The starting design was a 117-residue nanobody modelled against ImmR, a bacterial helix-turn-helix transcriptional regulator. Every structure and binding outcome described here came from computation, and none was measured. Residues are numbered sequentially along each chain, not by an antibody scheme.

Target sequence: MDIGKRIRKLREKRGIEQLELAKALHIPQSKMNKIESGYQKRIEPDLLVELSKVLNVTVDYLVGSSNEANISKVEDINYFKNKIAEEFPDIDLMFKDMESLNAEDMKEIYEYIKFKKSQKK

Starting nanobody: EVQLVESGGGLVQTGGSLRLSCTASGSISDAALVGWYRQVPGTQYELVAGIIVGGKLLYEDSVKGRFTISRDNAKNTLYLQMNSLKPEDTGMYYCAGNFDGSSSRSWGQGTQVTVSS

Predicted complex (target, then binder):
């Protein structure tokens, strides 16, 4: 799904009208429509950051780099990634391959590693 | 359904001020969009002022600098301070928002604002 369609889907899911989103971004509705329709394929970095704030999602979600839209859940994912790195520095995890996992999945991975490490002694 | 109750409307002379209040049964701080809409006879509803979930404030161009939207999360109350009122500000003002992840907007019953010459 391209970035314009993802933005439109998020806006509609939240019940926000296109004009309302455009006003929040301080852009004309016509520009908002060109972005959402895919006519304008390039979005200025500052505008992309504002979109993520207004729609309350991560930039990575907007651009399709992550399936996790929830900012608080992204913080939870990073929390458990950091705990794994701190507590089990000898475990080589491919975090790139884990980008599709949600916060609950990452917590389960952490707990499993913790359990297995406690048993090796 | 979220219920919204407005108050603070009335009759005021040009140049006067009013403060609208809105209480909601849903969380104003968690709403995707919550704000004030007005209907002038013969027109569609228009957003006067709003707060989007990221905290960004929205204002209709004709009210910028005159109206201020705010909220009190402890009282779960939305406010619209209306200063330097003009006759064209006359209309029915509605508190409305998108609550609880719903794509459907919830509306209050409205409060009348009348600005006389």
């Amino acid at each position: 799904m391209d970035i314009g369609k993802r933005i439109r889907k998020l806006r509609e899911k939240r019940g926000i009208e296109q004009l309302e989103l455009a006003k929040a971004l301080h852009i004309p509705q016509s520009k908002m429509n060109k972005i959402e329709s895919g006519y304008q394929k390039r979005i200025e970095p500052d505008l992309l950051v504002e979109l993520s704030k207004v729609l309350n999602v991560t930039v990575d979600y907007l651009v399709g780099s992550s399936n996790e839209a929830n900012i608080s859940k992204v913080e939870d994912i990073n929390y458990f990634k950091n705990k794994i790195a701190e507590e089990f520095p000898d475990i080589d995890l491919m975090f790139k391959d884990m980008e599709s996992l949600n916060a609950e999945d990452m917590k389960e991975i952490y707990e499993y590693i913790k359990f297995k490490k406690s048993q090796k002694k | 359904e979220v219920q919204l109750v407005e108050s603070g409307g009335g009759l005021v002379q040009t140049g006067g001020s009013l403060r609208l209040s809105c209480t909601a049964s849903g969380s104003i701080s968690d709403a995707a969009l919550v704000g004030w809409y007005r209907q002038v006879p013969g027109t569609q509803y228009e957003l006067v002022a709003g707060i989007i979930v990221g905290g960004k404030l929205l204002y209709e161009d004709s009210v910028k600098g005159r109206f201020t939207i705010s909220r009190d999360n402890a009282k779960n109350t939305l406010y619209l301070q209306m200063n330097s009122l003009k006759p064209e500000d006359t209309g029915m003002y509605y508190c409305a928002g998108n609550f609880d992840g719903s794509s459907s907007r919830s509306w209050g019953q409205g409060t009348q604002v009348t600005v006389s010459s």

The nanobody sat across several target helices and a connecting loop. From CDR1, Ala32 rested against the target's Arg14 and Leu33 against its Glu20, which also took a hydrogen bond from the binder's framework Tyr37. From CDR2, Ile52, Lys56 and Leu58 covered a patch formed by the target's Glu20, Ala24 and Val54, and Lys56 made a salt bridge to the target's Glu50. From CDR3, Asn98 lay against the target's loop residue Gly15, while Arg105 hydrogen-bonded to the Gly15 backbone and formed salt bridges with the target's Glu17 and Glu20.

## Variant 1: G54D

The binder's Gly54, in CDR2, only grazed the target's Lys53. Changing it to aspartate was predicted to destabilize binding, and the starting design was kept. The variant had no reliable pose, so there were no new contacts to explain the loss.

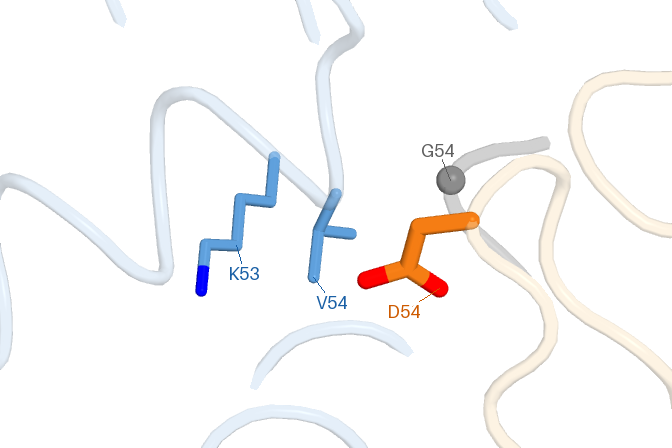
G54D near the target's Lys53 and Val54, with the old residue in gray, the new side chain in orange and target residues in blue. Each close-up shows one of several predicted models, with close polar atoms joined by dashes; the description keeps to bonds found in a majority of the models.

## Variant 2: S29F/I52T/G54D

Here G54D was joined by changes at the binder's Ser29, a CDR1 residue with no steady target contact, and Ile52, which leaned on the target's Val54. The predicted effect on affinity was strongly beneficial, and this became the best design so far.

The pose shifted. Phe29 made no steady contact either, Thr52 stayed against the target's Val54, and Asp54 settled against the target's Lys53 and Val54, despite the like charge of Glu50 nearby. The binder's Lys56 now also pressed against Glu50, and its Asn98 gained a hydrogen bond to the Gly15 backbone, while its Arg105 lost the salt bridge to Glu17. Since G54D alone had fared worse, the aspartate apparently depended on one or both companions. Perhaps the smaller threonine let CDR2 seat differently, but no single change could be credited.

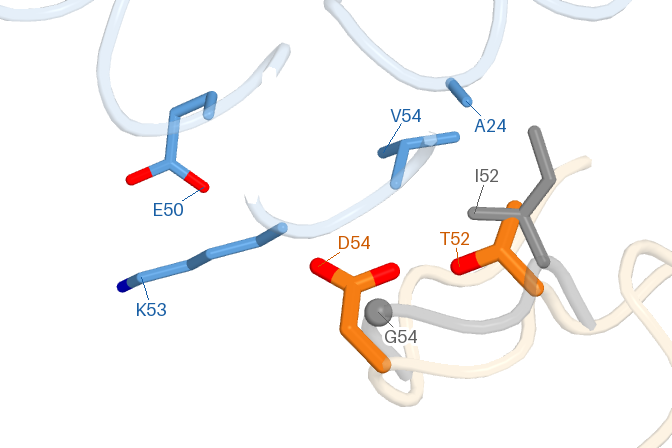
I52T and G54D beside the target's Ala24, Glu50, Lys53 and Val54, with the old binder laid onto the new pose.

## Variant 3: D30G

The binder's Asp30, in CDR1, had no lasting contact with the target. For predicted binding, D30G was detrimental, and it was dropped. Gly30 made no steady contact either, but the pose moved and the binder's Asn98 lost its hydrogen bond to the target's Gly15. Glycine may have loosened CDR1 and so disturbed the interface indirectly.

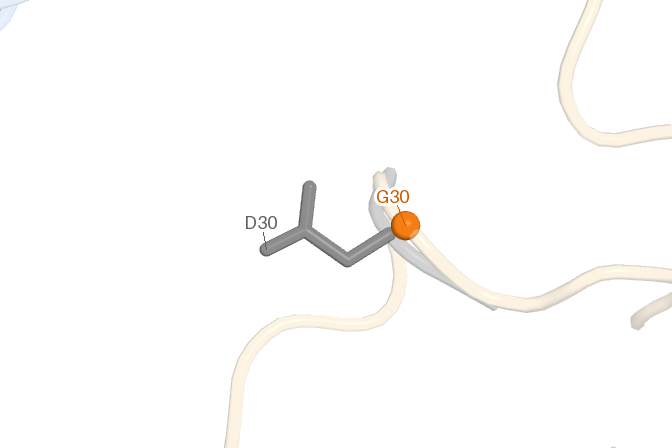
D30G, with the old binder laid onto the new pose and no target residue close enough to be drawn.

## Variant 4: T52H/K56R/S103E

In the binder, Thr52 touched the target's Val54, and Lys56 lay across Ala24, Val54 and its salt-bridge partner Glu50. Ser103, in CDR3, brushed the target's Glu12, Lys13 and Gly15. With these changes, the target was expected to be held far more weakly, so they were not adopted. No dependable pose emerged. Histidine and arginine might have crowded the CDR2 contact, but their effects could not be separated from that of the glutamate.

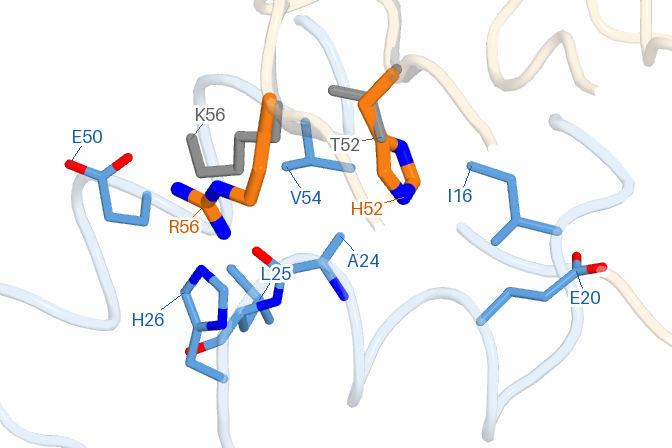
K56R and T52H near the target's Glu20, Ala24, Glu50 and Val54, with the variant laid onto the earlier design's pose.

## Variant 5: S102D/S103L

These CDR3 serines skimmed the target, Ser102 at its Lys13, Arg14 and Gly15, and Ser103 at its Glu12, Lys13 and Gly15. The variant was predicted to bind much worse than the best design so far and was discarded. Its placement was uncertain, and such light original contacts did not explain so large a loss.

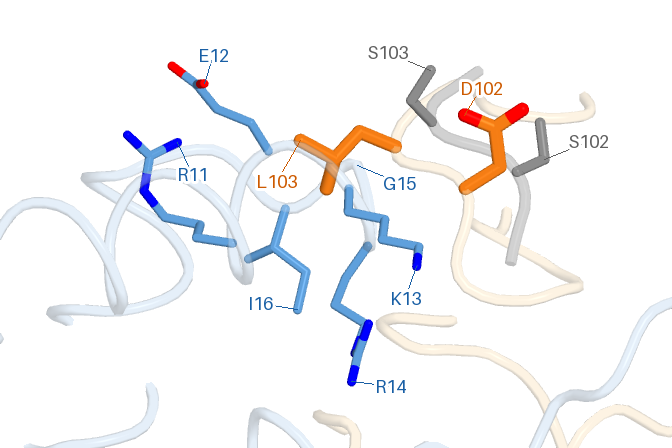
S103L and S102D near the target's Glu12, Lys13, Arg14 and Gly15, with the variant laid onto the earlier design's pose.

## Variant 6: G101Y

The binder's Gly101, also in CDR3, made only glancing contact with the target's Lys13. Between the best design so far and this variant, neither was clearly the better predicted binder, so glycine stayed. Tyr101 reached the target's Lys13, Asn56, Asp76 and Lys107, but only faintly. The ring probably found room without finding a surface to settle on.

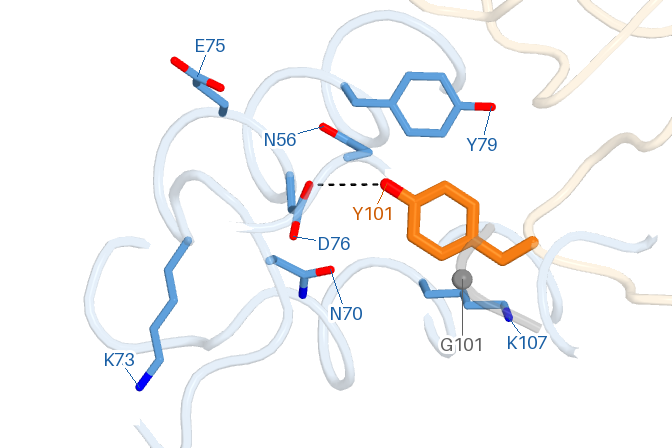
G101Y with target residues including Asn56, Asp76, Tyr79 and Lys107.

## Variant 7: A32Y

The binder's Ala32, in CDR1, sat against the target's Arg14 and Ile16. Tyrosine here was predicted to stabilize binding, and the variant became the best design so far.

In a shifted pose, Tyr32 lay against the target's Arg14 and Asn56 in place of Arg14 and Ile16, and the binder's Asn98 gained a hydrogen bond to the Arg14 backbone. An aromatic ring offers a broad face to an arginine side chain, and this one plausibly spanned a gap that alanine could not.

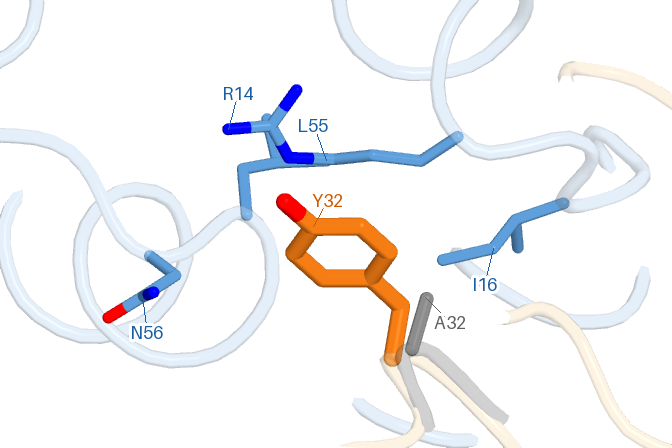
A32Y beside the target's Arg14, Ile16, Leu55 and Asn56.

## Variant 8: V53R/L58I

In CDR2, Val53 lightly touched the target's Lys53, Val54 and Asn56, while Leu58 rested on its Glu20, Lys23 and Ala24. The expected effect on affinity was beneficial, and both changes were carried into a new best design so far.

Arg53 made firm contact with the target's Asn56, and Ile58 kept Lys23 and Ala24 while giving up Glu20. Arginine's reach may have improved a loose contact, or isoleucine may have fitted the helix surface better. The pair was not tested separately.

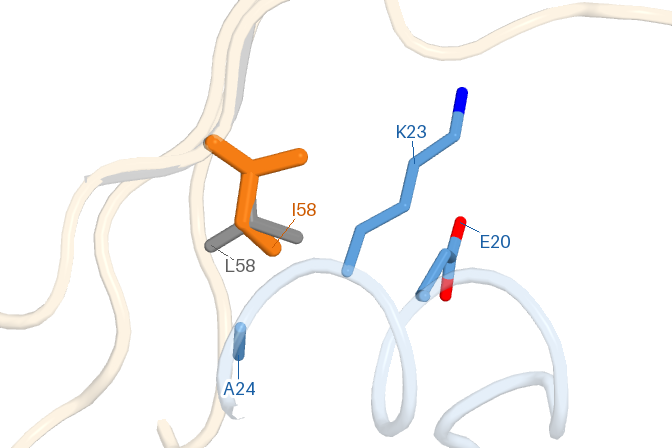
L58I beside the target's Glu20, Lys23 and Ala24, with the old binder laid onto the new pose.

## Variant 9: S102H

The binder's Ser102 now just brushed the target's Lys13. For predicted binding, S102H was about neutral, and it was not kept. His102 touched Lys13 just as lightly, while the neighbouring Ser103 lost its own contact with that lysine. This edge of the interface seemed to contribute little directly.

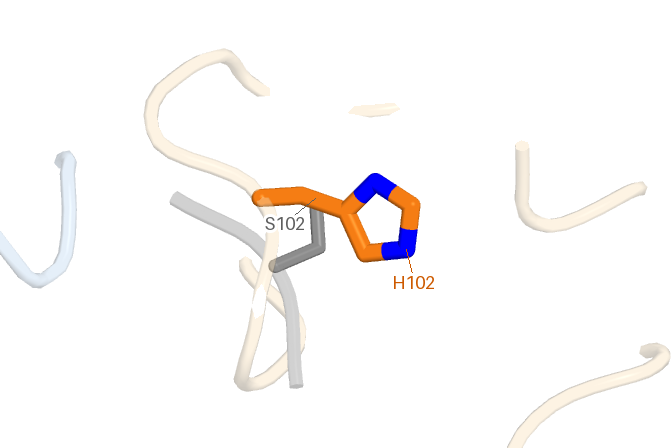
S102H, with no target residue close enough to be drawn.

## Variant 10: D54N

The binder's Asp54 lay against the target's Lys53 and Val54, close to the negatively charged Glu50. With asparagine in its place, the target was predicted to be held more weakly, so aspartate remained.

Asn54 kept the contacts with Lys53 and Val54, but the binder's Lys56 no longer nestled against the target's Glu50 and Val54. Removing an apparent repulsion therefore did not help. In this pose, though evidently not in the starting design, the negative charge may have complemented the target's Lys53 or helped position the binder's Lys56.

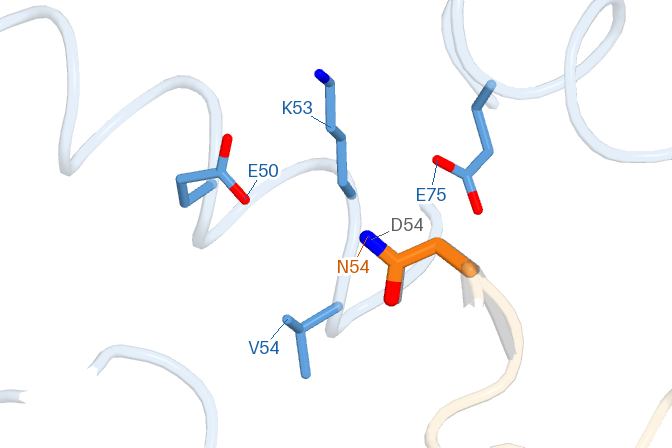
D54N near the target's Glu50, Lys53 and Val54, with the old binder laid onto the new pose.

## Variant 11: D54E/I58F/R105T

The binder's Asp54 met the target's Lys53 and Val54, and Ile58 met its Lys23 and Ala24. Arg105 supplied a hydrogen bond to the Gly15 backbone and a salt bridge to Glu20. This variant was computed to bind far worse and was set aside. It found no convincing pose. Threonine could not make arginine's salt bridge, and the larger CDR2 side chains might have fitted poorly, but the blame could not be divided.

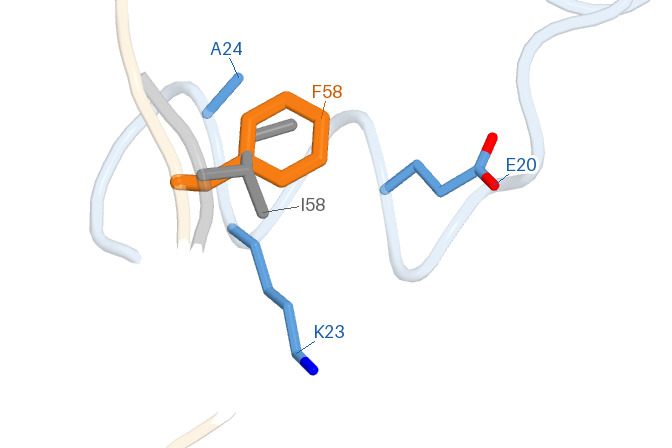
I58F near the target's Glu20, Lys23 and Ala24, with the variant laid onto the earlier design's pose.

## Variant 12: T52Q

The binder's Thr52 was tucked against the target's Val54. Of the two designs, the best so far was by a wide margin the better predicted binder, and threonine stayed. The variant could not be placed reliably. Threonine and the original isoleucine both branch close to the backbone, and a long, flexible, polar glutamine probably suited this hydrophobic spot less well.

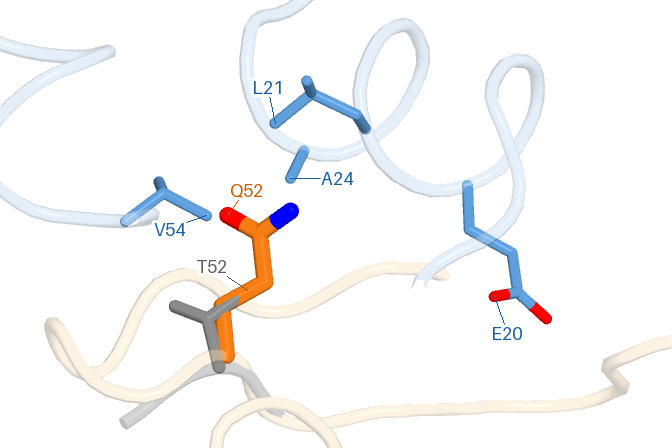
T52Q near the target's Glu20, Leu21, Ala24 and Val54, with the variant laid onto the earlier design's pose.

## Variant 13: N98D

The binder's Asn98, in CDR3, lay against the target's Gly15 and hydrogen-bonded to the backbone of Arg14 and Gly15. Aspartate was predicted to be severely destabilizing for binding and was rejected. No trustworthy pose remained. Asparagine's amide can donate hydrogen bonds to backbone carbonyls, whereas charged aspartate cannot, which likely mattered more than their similar shapes.

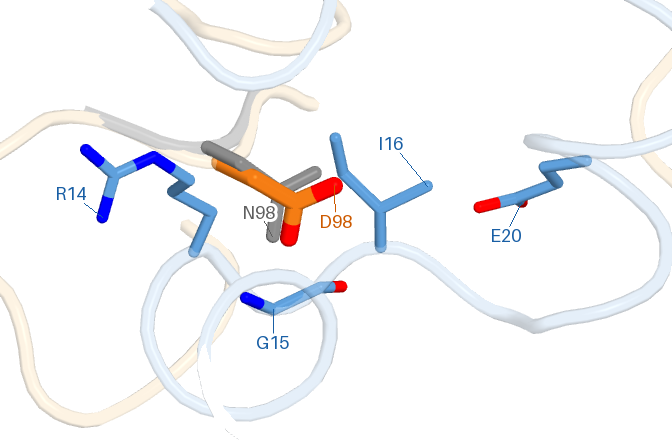
N98D near the target's Arg14, Gly15, Ile16 and Glu20, with the variant laid onto the earlier design's pose.

## Variant 14: T52D

This change again replaced the binder's Thr52, which rested on the target's Val54. The predicted effect on affinity was sharply detrimental, and it was not carried forward. The pose was unresolved. Aspartate is small but lacks threonine's methyl group, and burying its charge against a valine would probably be costly. Small size alone seemed insufficient here.

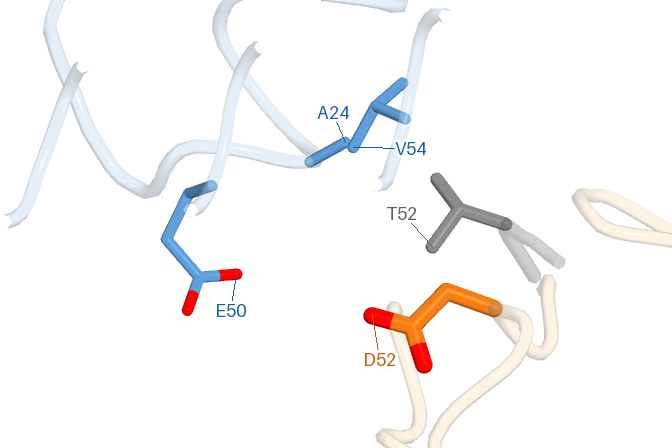
T52D near the target's Ala24, Glu50 and Val54.

## Variant 15: Y32E/L33I/S102L

In CDR1, Tyr32 contacted the target's Arg14 and Asn56, and Leu33 its Ile16 and Glu20. In CDR3, Ser102 grazed the target's Lys13. For predicted binding, the combination was highly detrimental, leaving the best design so far unchanged. No clear pose was obtained. Glutamate might have paired with Arg14, but it lacked the ring's broad surface, and either other change could also have contributed.

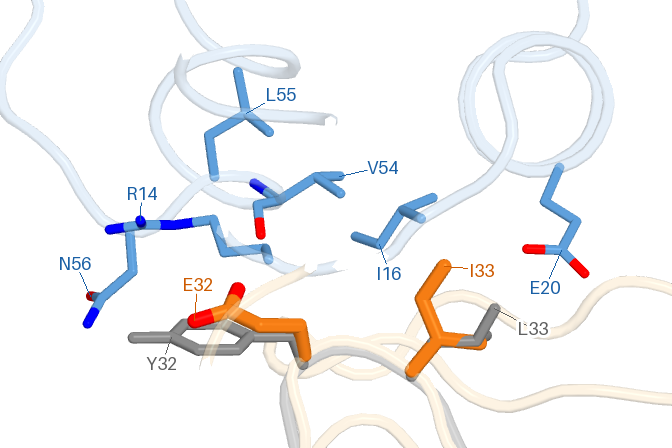
Y32E and L33I near the target's Arg14, Ile16, Glu20 and Asn56, with the variant laid onto the earlier design's pose.

## Variant 16: Y32F/R53S/I58G

The binder's Tyr32 and Arg53 both touched the target's Asn56, with Tyr32 also against Arg14, while Ile58 covered the target's Lys23 and Ala24. With these changes, the target was expected to be held much more weakly, and none was kept. The variant had no credible pose. Losing a hydroxyl, a long side chain and a hydrophobic contact together probably removed too much surface, though the result did not show whether phenylalanine alone would serve.

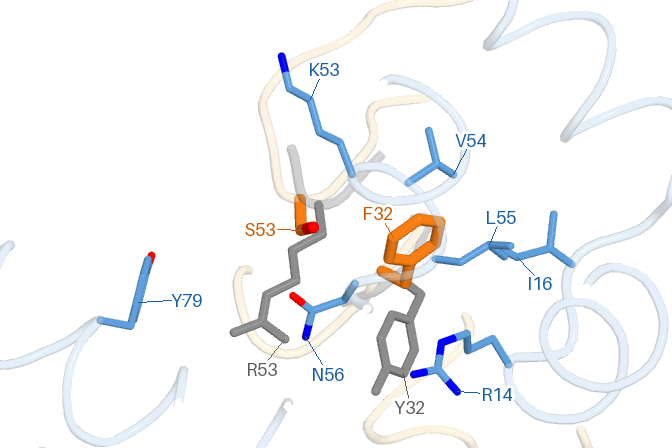
Y32F and R53S near the target's Arg14, Lys53, Val54 and Asn56, with the variant laid onto the earlier design's pose.

## The final design

The best design overall was variant 8, carrying S29F/A32Y/I52T/V53R/G54D/L58I. It was predicted to bind far better than the start, with a confidently modelled interface.

Final nanobody: EVQLVESGGGLVQTGGSLRLSCTASGSIFDAYLVGWYRQVPGTQYELVAGITRDGKLIYEDSVKGRFTISRDNAKNTLYLQMNSLKPEDTGMYYCAGNFDGSSSRSWGQGTQVTVSS

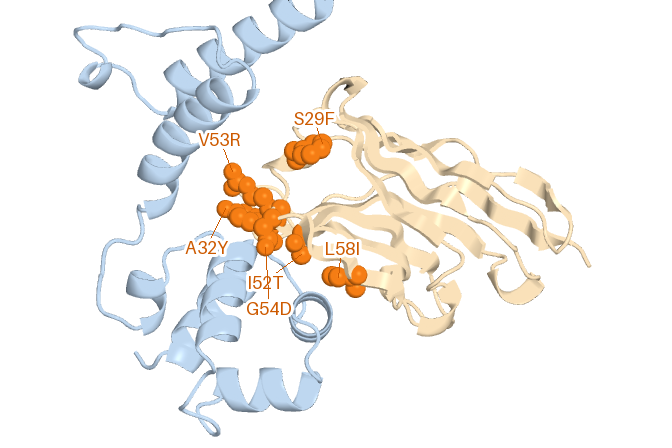
The whole final complex, with the target in pale blue, the binder in pale orange and side chains that differ from the start as orange spheres.

## What this target wants from a binder

At the target's Arg14 and Gly15, the predictions favored a neutral hydrogen-bond donor for the backbone, Asn98, and a broad aromatic side chain, Tyr32, reaching from Arg14 to Asn56. The target's Glu20 was held by the binder's Tyr37 hydrogen bond and Arg105 salt bridge, with Leu33 and the framework's Leu47 alongside, although none of these was tested alone.

At the target's Val54, the predictions favored a compact, branched, uncharged residue such as Thr52. Beside it, Asp54 was preferred to asparagine once the pose had shifted, and the binder's Lys56 paired with the target's Glu50. Long Arg53 against the target's Asn56 and aliphatic Ile58 against its Lys23 and Ala24 were favored as a pair.

The predictions argued against glutamine or aspartate at binder position 52, aspartate at 98 and glycine at 30, and against shrinking several contacting side chains at once. Larger residues at 101 or 102 alone brought no expected gain, so they favored concentrating on the target's Arg14–Gly15 backbone, Glu20 and the surface around Val54.